Q: The target is a type III effector protein from Rhodobacterales, possibly a single domain of it.

Target sequence: MSNLPVYKYNRGFEAPLAKIWKAWTDPTLLAVWYGPGVETIIHEFDPKAGGRWLNEMKWGEKSDFSRMDFIEVETARRMVWNHSSTDKDWNIQPSQMMPDWPKTLLTTVSFVDKGDKTKVQLEQIPVDATEAEIACFTKMMSNMDNGWGKGFDLLETLISDKV

Starting binder sequence: QTVEELRAKIPPELLEELLKIYENMEKFLGDDADKVPPHLPSFSEDELAVLKEDHKKLKKKKGGKKK

Predicted starting complex, target first:
Amino acid sequence: MSNLPVYKYNRGFEAPLAKIWKAWTDPTLLAVWYGPGVETIIHEFDPKAGGRWLNEMKWGEKSDFSRMDFIEVETARRMVWNHSSTDKDWNIQPSQMMPDWPKTLLTTVSFVDKGDKTKVQLEQIPVDATEAEIACFTKMMSNMDNGWGKGFDLLETLISDKV
Amino acid sequence: QTVEELRAKIPPELLEELLKIYENMEKFLGDDADKVPPHLPSFSEDELAVLKEDHKKLKKKKGGKKK
Repeated sequence: MSNLPVYKYNRGFEAPLAKIWKAWTDPTLLAVWYGPGVETIIHEFDPKAGGRWLNEMKWGEKSDFSRMDFIEVETARRMVWNHSSTDKDWNIQPSQMMPDWPKTLLTTVSFVDKGDKTKVQLEQIPVDATEAEIACFTKMMSNMDNGWGKGFDLLETLISDKV
Repeated sequence: QTVEELRAKIPPELLEELLKIYENMEKFLGDDADKVPPHLPSFSEDELAVLKEDHKKLKKKKGGKKK
């Protein structure tokens, strides 16, 4: 952690670990909460080492494409992937919305069993980033709380029985 | 809180960078510029209020100098 920026986001959920794990590993559920307020289409989802998650978010005729390359998936404990911004053909490129943002983030998600509750711990770190990309990430990474927070609010709603 | 009060809470260097990001997102998303994917940094409600006003002022300046 010396001079390299690390983004961290942690959230507790009032649900057992199995339910949370399913929401992260079932693409039908993932598509509901991962893109809050945005149409999300998952083109490929293979959550195992060497597998891919190919993601599209749509605003009318405009789309944002991402490729997640899974490095590690340990059932109900941990998922690790490289999250890359891509073009429509899944080739890594800068984000059109934020060109100075790191093209690839190493993402680690850990799931901690708390009985009837679950703690989710997320970290993101720039990979193969230029000095400009690291500077952008350093300045702006705290603003990722807004997106992850909204996504996790939807996740909380999705796993809740609101009877 | 007024937009001026909200702007005062944002360091000027950060505000300049936020505006560049907002303008790129507005160019890409148009009216949906406040619906940023969760894997990118997005704006708080307070930041959006400031950025929308400042962007509008910049559009008026460019509109007066249209090519």

A: All structures and binding outcomes here are computer predictions, not measurements.

Q: The first trial is Leu29Arg, in the binder's second helix, where leucine rests against the target's Trp59 and Met97. What happens?

A: The calculation disfavors it. Arginine reaches both residues, but binder Lys35 loses its backbone hydrogen bond to Trp59. A charged group probably suits this greasy patch poorly. The starting design remains the parent, the best so far.

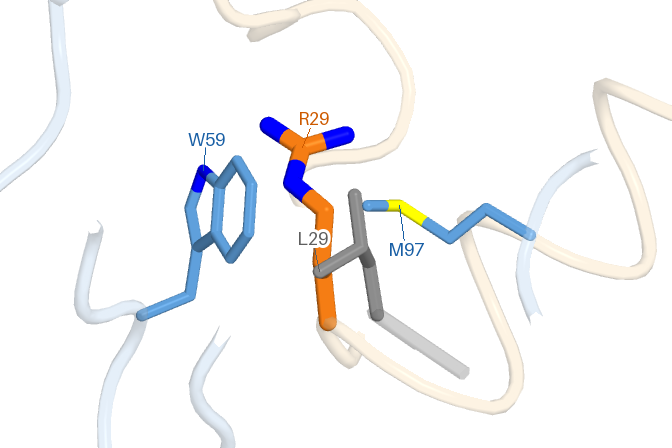
Leu29Arg beside target Trp59 and Met97, with the old side chain gray, the new one orange and target residues blue. Only one of the repeated predictions is pictured each time, with dashes for its possible hydrogen bonds; some don't hold up in repeat predictions, and the text doesn't count them.

Q: What about Phe28Tyr + Asp32Arg + Pro41Val? On the target, Phe28 touches Lys62, Ser63, Gln96 and Met97, Asp32 touches Trp59, and Pro41 meets Met98, Trp101, Met140 and Asn143.

A: The set is strongly disfavored. The binder cannot be placed reliably, so the new contacts are unknown and no single mutation can be blamed.

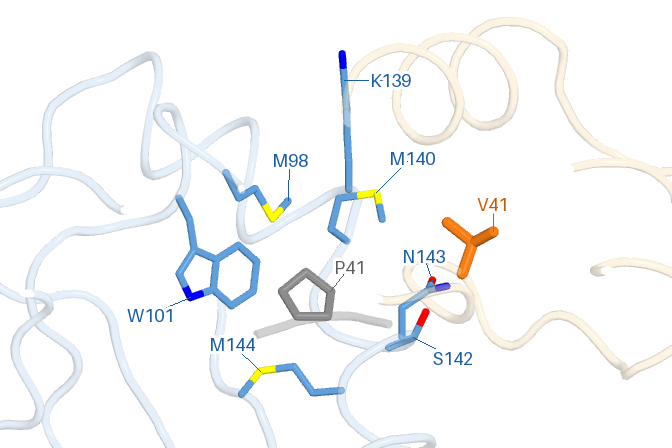
Pro41Val laid onto the parent's pose, near target Met98, Trp101, Met140 and Asn143.

Q: Leu40, in the binder's interface loop, lies against target Met97 and Trp101. How does Leu40Arg fare?

A: It is predicted to destabilize the complex. Arginine only grazes target Met144, while binder Pro37 and Pro38 lose contact with target Met97 and Met57, respectively. The leucine likely seats the loop on this nonpolar surface.

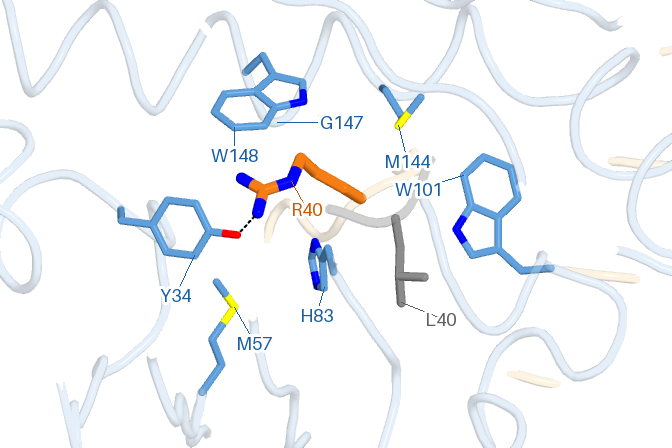
Leu40Arg among target residues including Trp101 and Met144.

Q: And Phe43Asn, where the loop's phenylalanine just brushes target Asn143 and Asn146?

A: That is disfavored. Asparagine makes the same faint contacts. Elsewhere, binder Leu14 and Pro38 gain contacts, but binder His39 loses its hydrogen bond to target Asp64. The ring may help shape the loop.

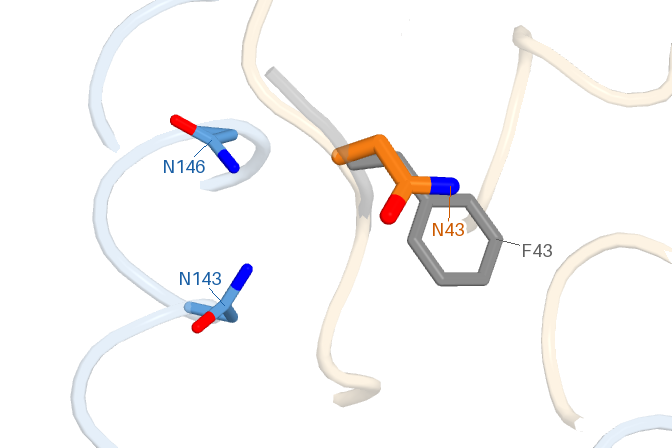
Phe43Asn beside target Asn143 and Asn146.

Q: Does Lys27Gln matter? This second-helix lysine only skims target Lys62.

A: Predicted stability is about the same. Glutamine makes no lasting contact, so the position seems peripheral. The parent stays.

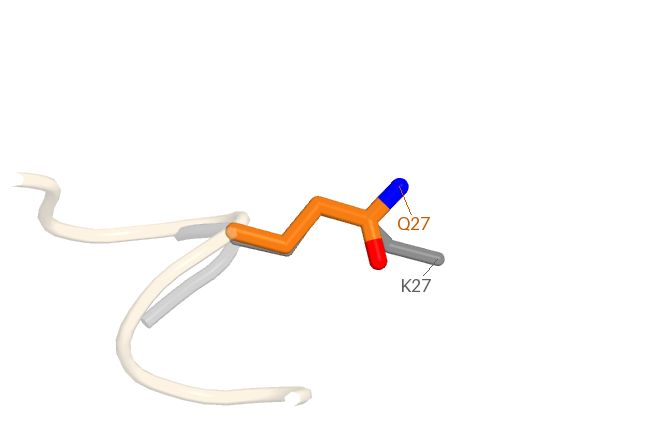
Lys27Gln, with no target residue close enough to draw.

Q: What does Phe28Arg do, replacing the ring that lies across target Lys62, Ser63, Gln96 and Met97?

A: The calculation disfavors it. Arginine hydrogen-bonds to the Gln96 backbone, and binder Asp32 gains a salt bridge with Lys62. However, the ring's packing disappears, and binder Leu29 and Lys35 lose interactions with target Trp59. The polar gains apparently cannot replace that broad contact.

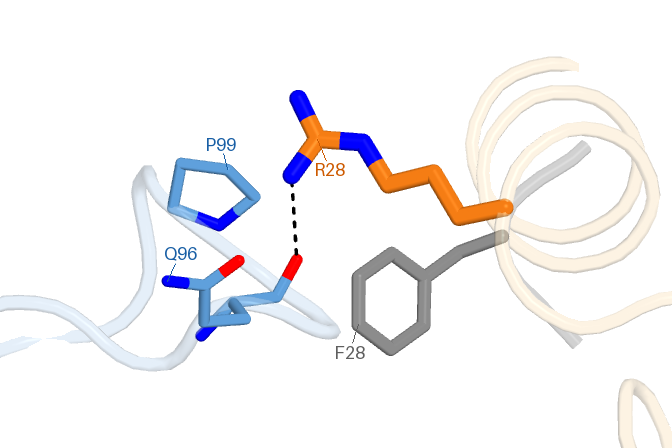
Phe28Arg near target Gln96 and Pro99, with the parent laid onto the new pose.

Q: Next is Glu13Asp, at a second-helix position with no consistent target contact.

A: The prediction hardly moves. Aspartate keeps the charge and only grazes target Lys139. It is not adopted.

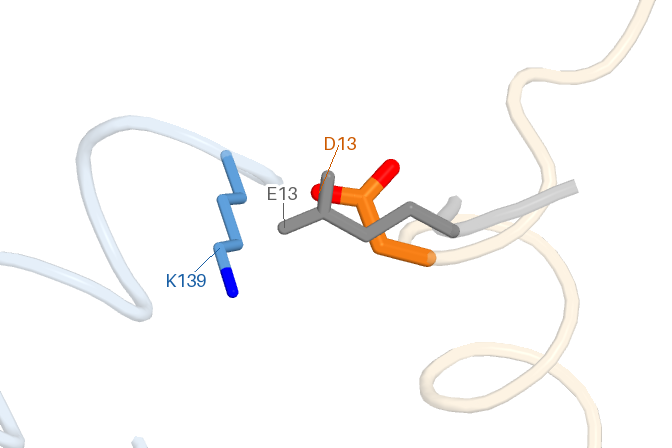
Glu13Asp beside target Lys139.

Q: How about Pro38Met? This loop proline touches target Pro36, Met57 and Gly147.

A: It is predicted to stabilize the complex and becomes the parent. Methionine gives up Met57 but spans target Tyr34, Gly35, Pro36, Gly147, Trp148 and Gly151. Glycines leave room at a surface, and the long, flexible side chain probably fills space that proline cannot reach.

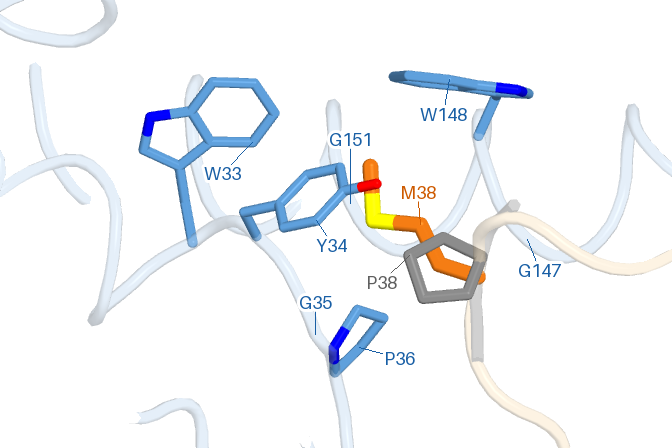
Pro38Met among target Tyr34, Pro36, Gly147, Trp148 and Gly151.

Q: Ser44, further along the loop, has only a glancing contact with target Asn146. What comes of Ser44Tyr?

A: The calculation is indifferent, and the parent stays. Tyrosine lies against target Asn143 and Asn146 and hydrogen-bonds to the latter's backbone. Why that brings no gain is unclear.

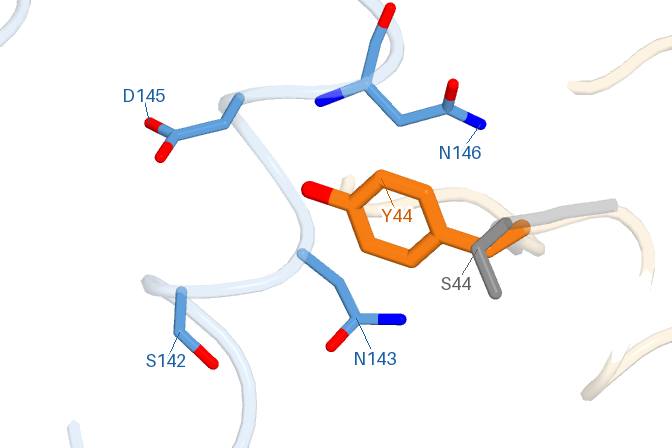
Ser44Tyr near target Asn143 and Asn146.

Q: And Ile21Val, where the second helix meets target Met98 and Met140?

A: Predicted stability is essentially unchanged, so it is not kept. Valine retains Met98 and loses Met140, suggesting that isoleucine's full reach is unnecessary.

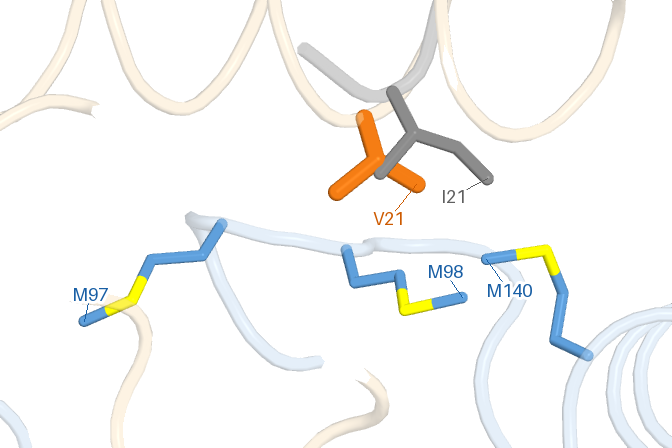
Ile21Val beside target Met97, Met98 and Met140.

Q: Consider Glu17Phe + Met38Pro + Ser42Gly. In the parent, Glu17 forms a salt bridge with target Lys139, Met38 sits by target Trp148, and Ser42 makes backbone hydrogen bonds with target Asn143 and Asn146.

A: Together they are disfavored. Phenylalanine touches target Cys136, Lys139 and Met140 but cannot pair charges. Proline misses target Trp148 and Gly151, and glycine bonds only to Asn143. Undoing Pro38Met plausibly contributes, though the effects cannot be separated.

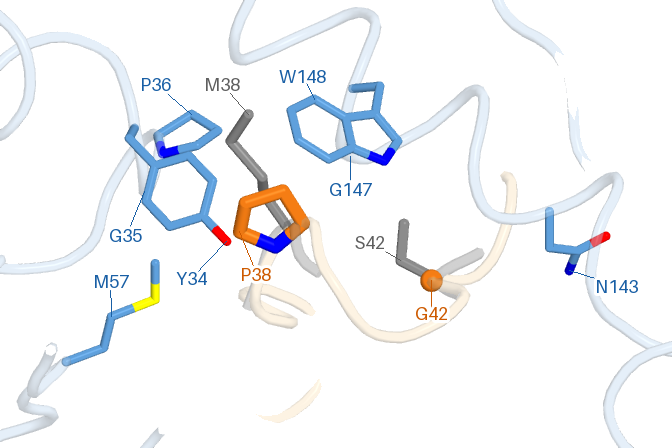
Met38Pro and Ser42Gly near target Tyr34, Met57, Asn143 and Trp148.

Q: What of Glu17Met + Pro41Ile + Ser42Asp? Glu17 and Ser42 start as before, while Pro41 nestles among target Met98, Trp101, Met140, Asn143 and Met144.

A: This combination is predicted to destabilize the complex. Methionine touches target Lys139 and Met140 without the salt bridge, and isoleucine misses Met144. Aspartate gains a salt bridge with target Lys150 but loses the hydrogen bond to Asn146. Any of those losses could be responsible.

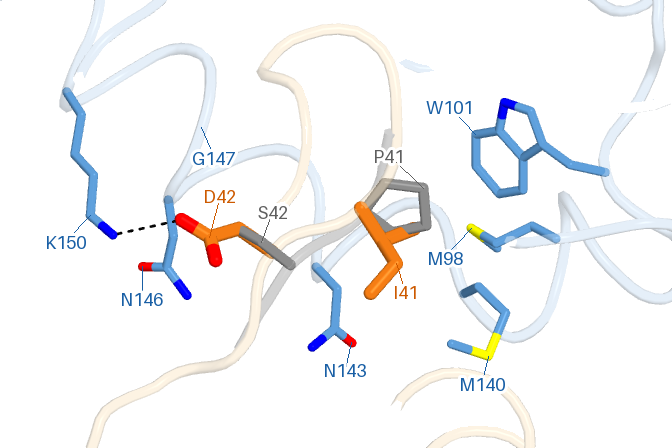
Pro41Ile and Ser42Asp near target Trp101, Asn143, Asn146 and Lys150.

Q: Now Met25Ser + Ser44Tyr + Glu47Gln. Met25 leans on target Met97, Ser44 brushes target Asn146, and Glu47, in the third helix, hydrogen-bonds to target Asn143.

A: The calculation favors the set, which becomes the parent. Serine only skims Met97, and glutamine keeps the Asn143 bond. Tyrosine covers Asn143 and Asn146 and hydrogen-bonds to the backbone of target Ser142, while binder Pro37 gains contact with target Asp64. Ser44Tyr alone was neutral, so the gain seems to need at least one of the other mutations.

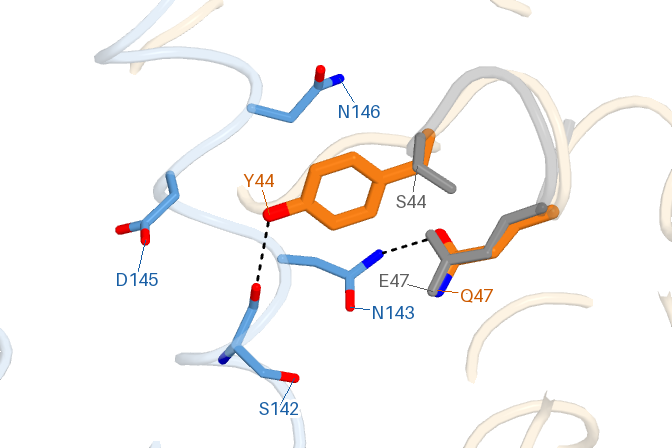
Ser44Tyr and Glu47Gln beside target Ser142, Asn143 and Asn146.

Q: What happens with Ile21Ala, at the isoleucine touching target Met98 and Met140?

A: It is favored and carried forward. Alanine only lightly touches those residues and target Met97. Binder His39 gains contact with target Met57, Tyr44 switches its hydrogen bond to the Asn146 backbone, and binder Asn24 loses one to Met97. A much smaller side chain may let the binder settle differently, although valine made no difference in an earlier parent.

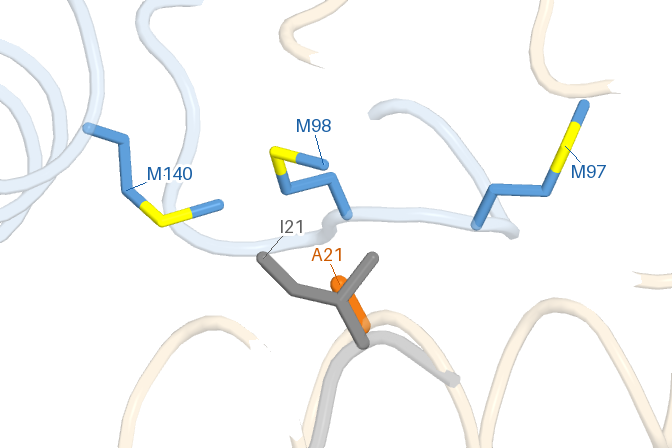
Ile21Ala facing target Met97, Met98 and Met140.

Q: And Leu14Ser + Glu17Ala + Phe43Ala? Leu14 and Glu17 touch target Met140, Glu17 pairs with target Lys139, and Phe43 makes a backbone hydrogen bond with target Asn146.

A: A large destabilization is predicted. Positions 14 and 17 lose their hold on the target, Ala43 merely grazes target Asn143, and binder Tyr44 loses its Asn146 bond. Stripping nonpolar and charged contacts together probably explains it, with each mutation's share unknown.

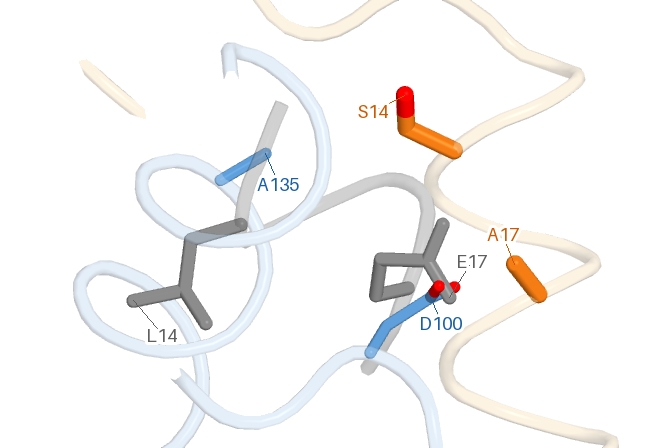
Glu17Ala and Leu14Ser with target Asp100 and Ala135, the parent laid onto the new pose.

Q: Asn24, in the second helix, rests on target Met97. How does Asn24Ser do?

A: It is neither favored nor disfavored, and is not kept. Serine touches target Met97 and Pro99. Binder Lys20 gains a salt bridge with target Asp100, while binder Phe28 loses target Ser63, so the shifts may cancel.

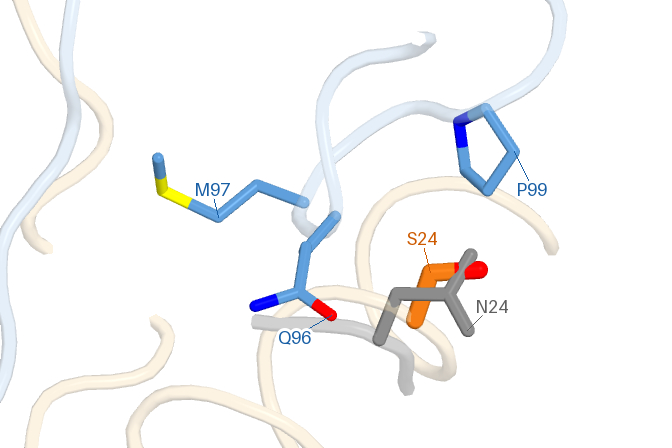
Asn24Ser near target Gln96, Met97 and Pro99.

Q: What about Leu6Lys, in the first helix, with no regular target contact?

A: The prediction stays level, and the parent stands. Lysine also stays clear of the target, though binder His39 loses contact with target Met57.

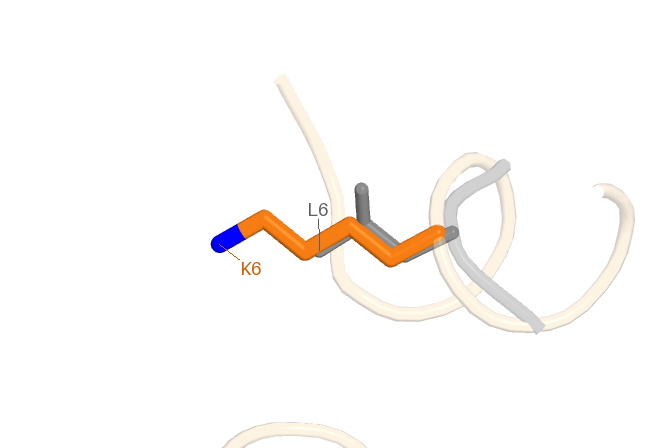
Leu6Lys, with no target residue near enough to show.

Q: His39, in the loop, touches target Met57 and His83 and hydrogen-bonds to target Asp64. What does His39Leu do?

A: The calculation strongly disfavors it, and no dependable binding arrangement emerges. Leucine's side chain cannot hydrogen-bond, so it would likely leave Asp64 covered without a partner.

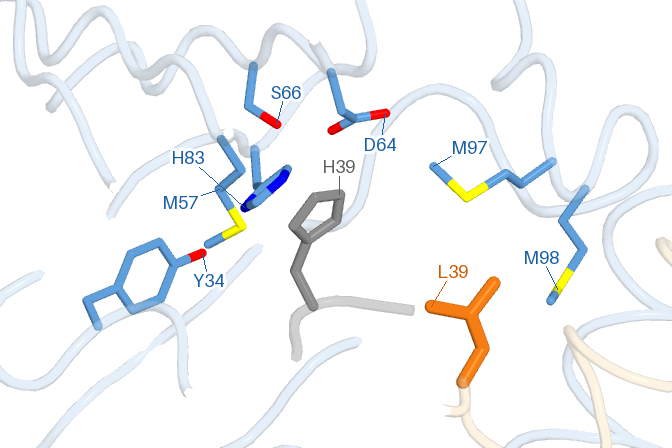
His39Leu laid onto the parent's pose, near target Met57, Asp64 and His83.

Q: And Lys57Glu, at a third-helix position that makes no persistent contact with the target?

A: Predicted stability scarcely changes. Glutamate makes no lasting contact either, which probably explains why reversing the charge matters so little. The parent is retained.

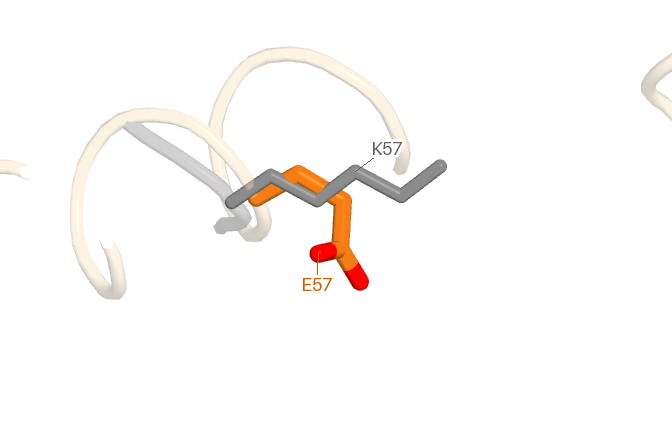
Lys57Glu, with no target residue within drawing range.

Q: Which design is best overall?

A: The one carrying Ile21Ala + Met25Ser + Pro38Met + Ser44Tyr + Glu47Gln. The calculation favors it over the start by a wide margin and is confident in its interface.

Final binder sequence: QTVEELRAKIPPELLEELLKAYENSEKFLGDDADKVPMHLPSFYEDQLAVLKEDHKKLKKKKGGKKK

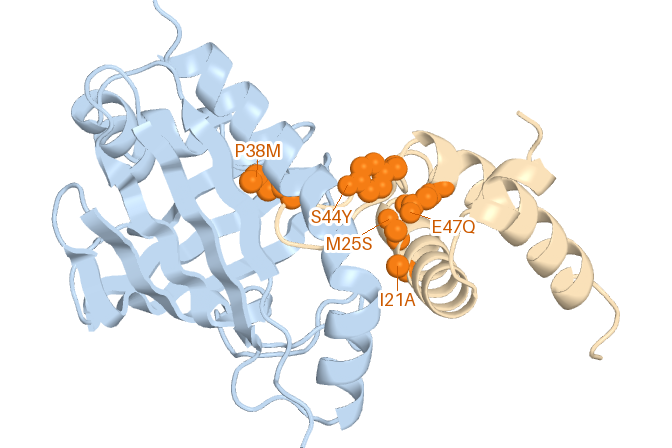
The final complex, with the target pale blue, the binder pale orange and side chains that differ from the start as orange spheres.

Q: What does this target want from a binder?

A: The predictions favor a closely fitted loop backed by the second helix. In the binder's loop, that means a long nonpolar side chain at 38 reaching target Trp148, histidine at 39 bonding to target Asp64, and leucine at 40 against target Met97 and Trp101. Phe43 is preferred to asparagine. The binder's Pro41 and Ser42 also look worth keeping, though they were changed only in combinations.

On the helix, the predictions favor binder Phe28 and Leu29 over the target's Met97 region, and alanine at 21. Binder Leu14 and Glu17, facing target Met140 and Lys139, appear useful, and Ser25, Tyr44 and Gln47 are favored as a group. Binder positions 6, 13, 24, 27 and 57 tolerate the substitutions tried. The calculation argues against arginine at 28, 29 or 40, and especially against trading the polar histidine at 39 for leucine.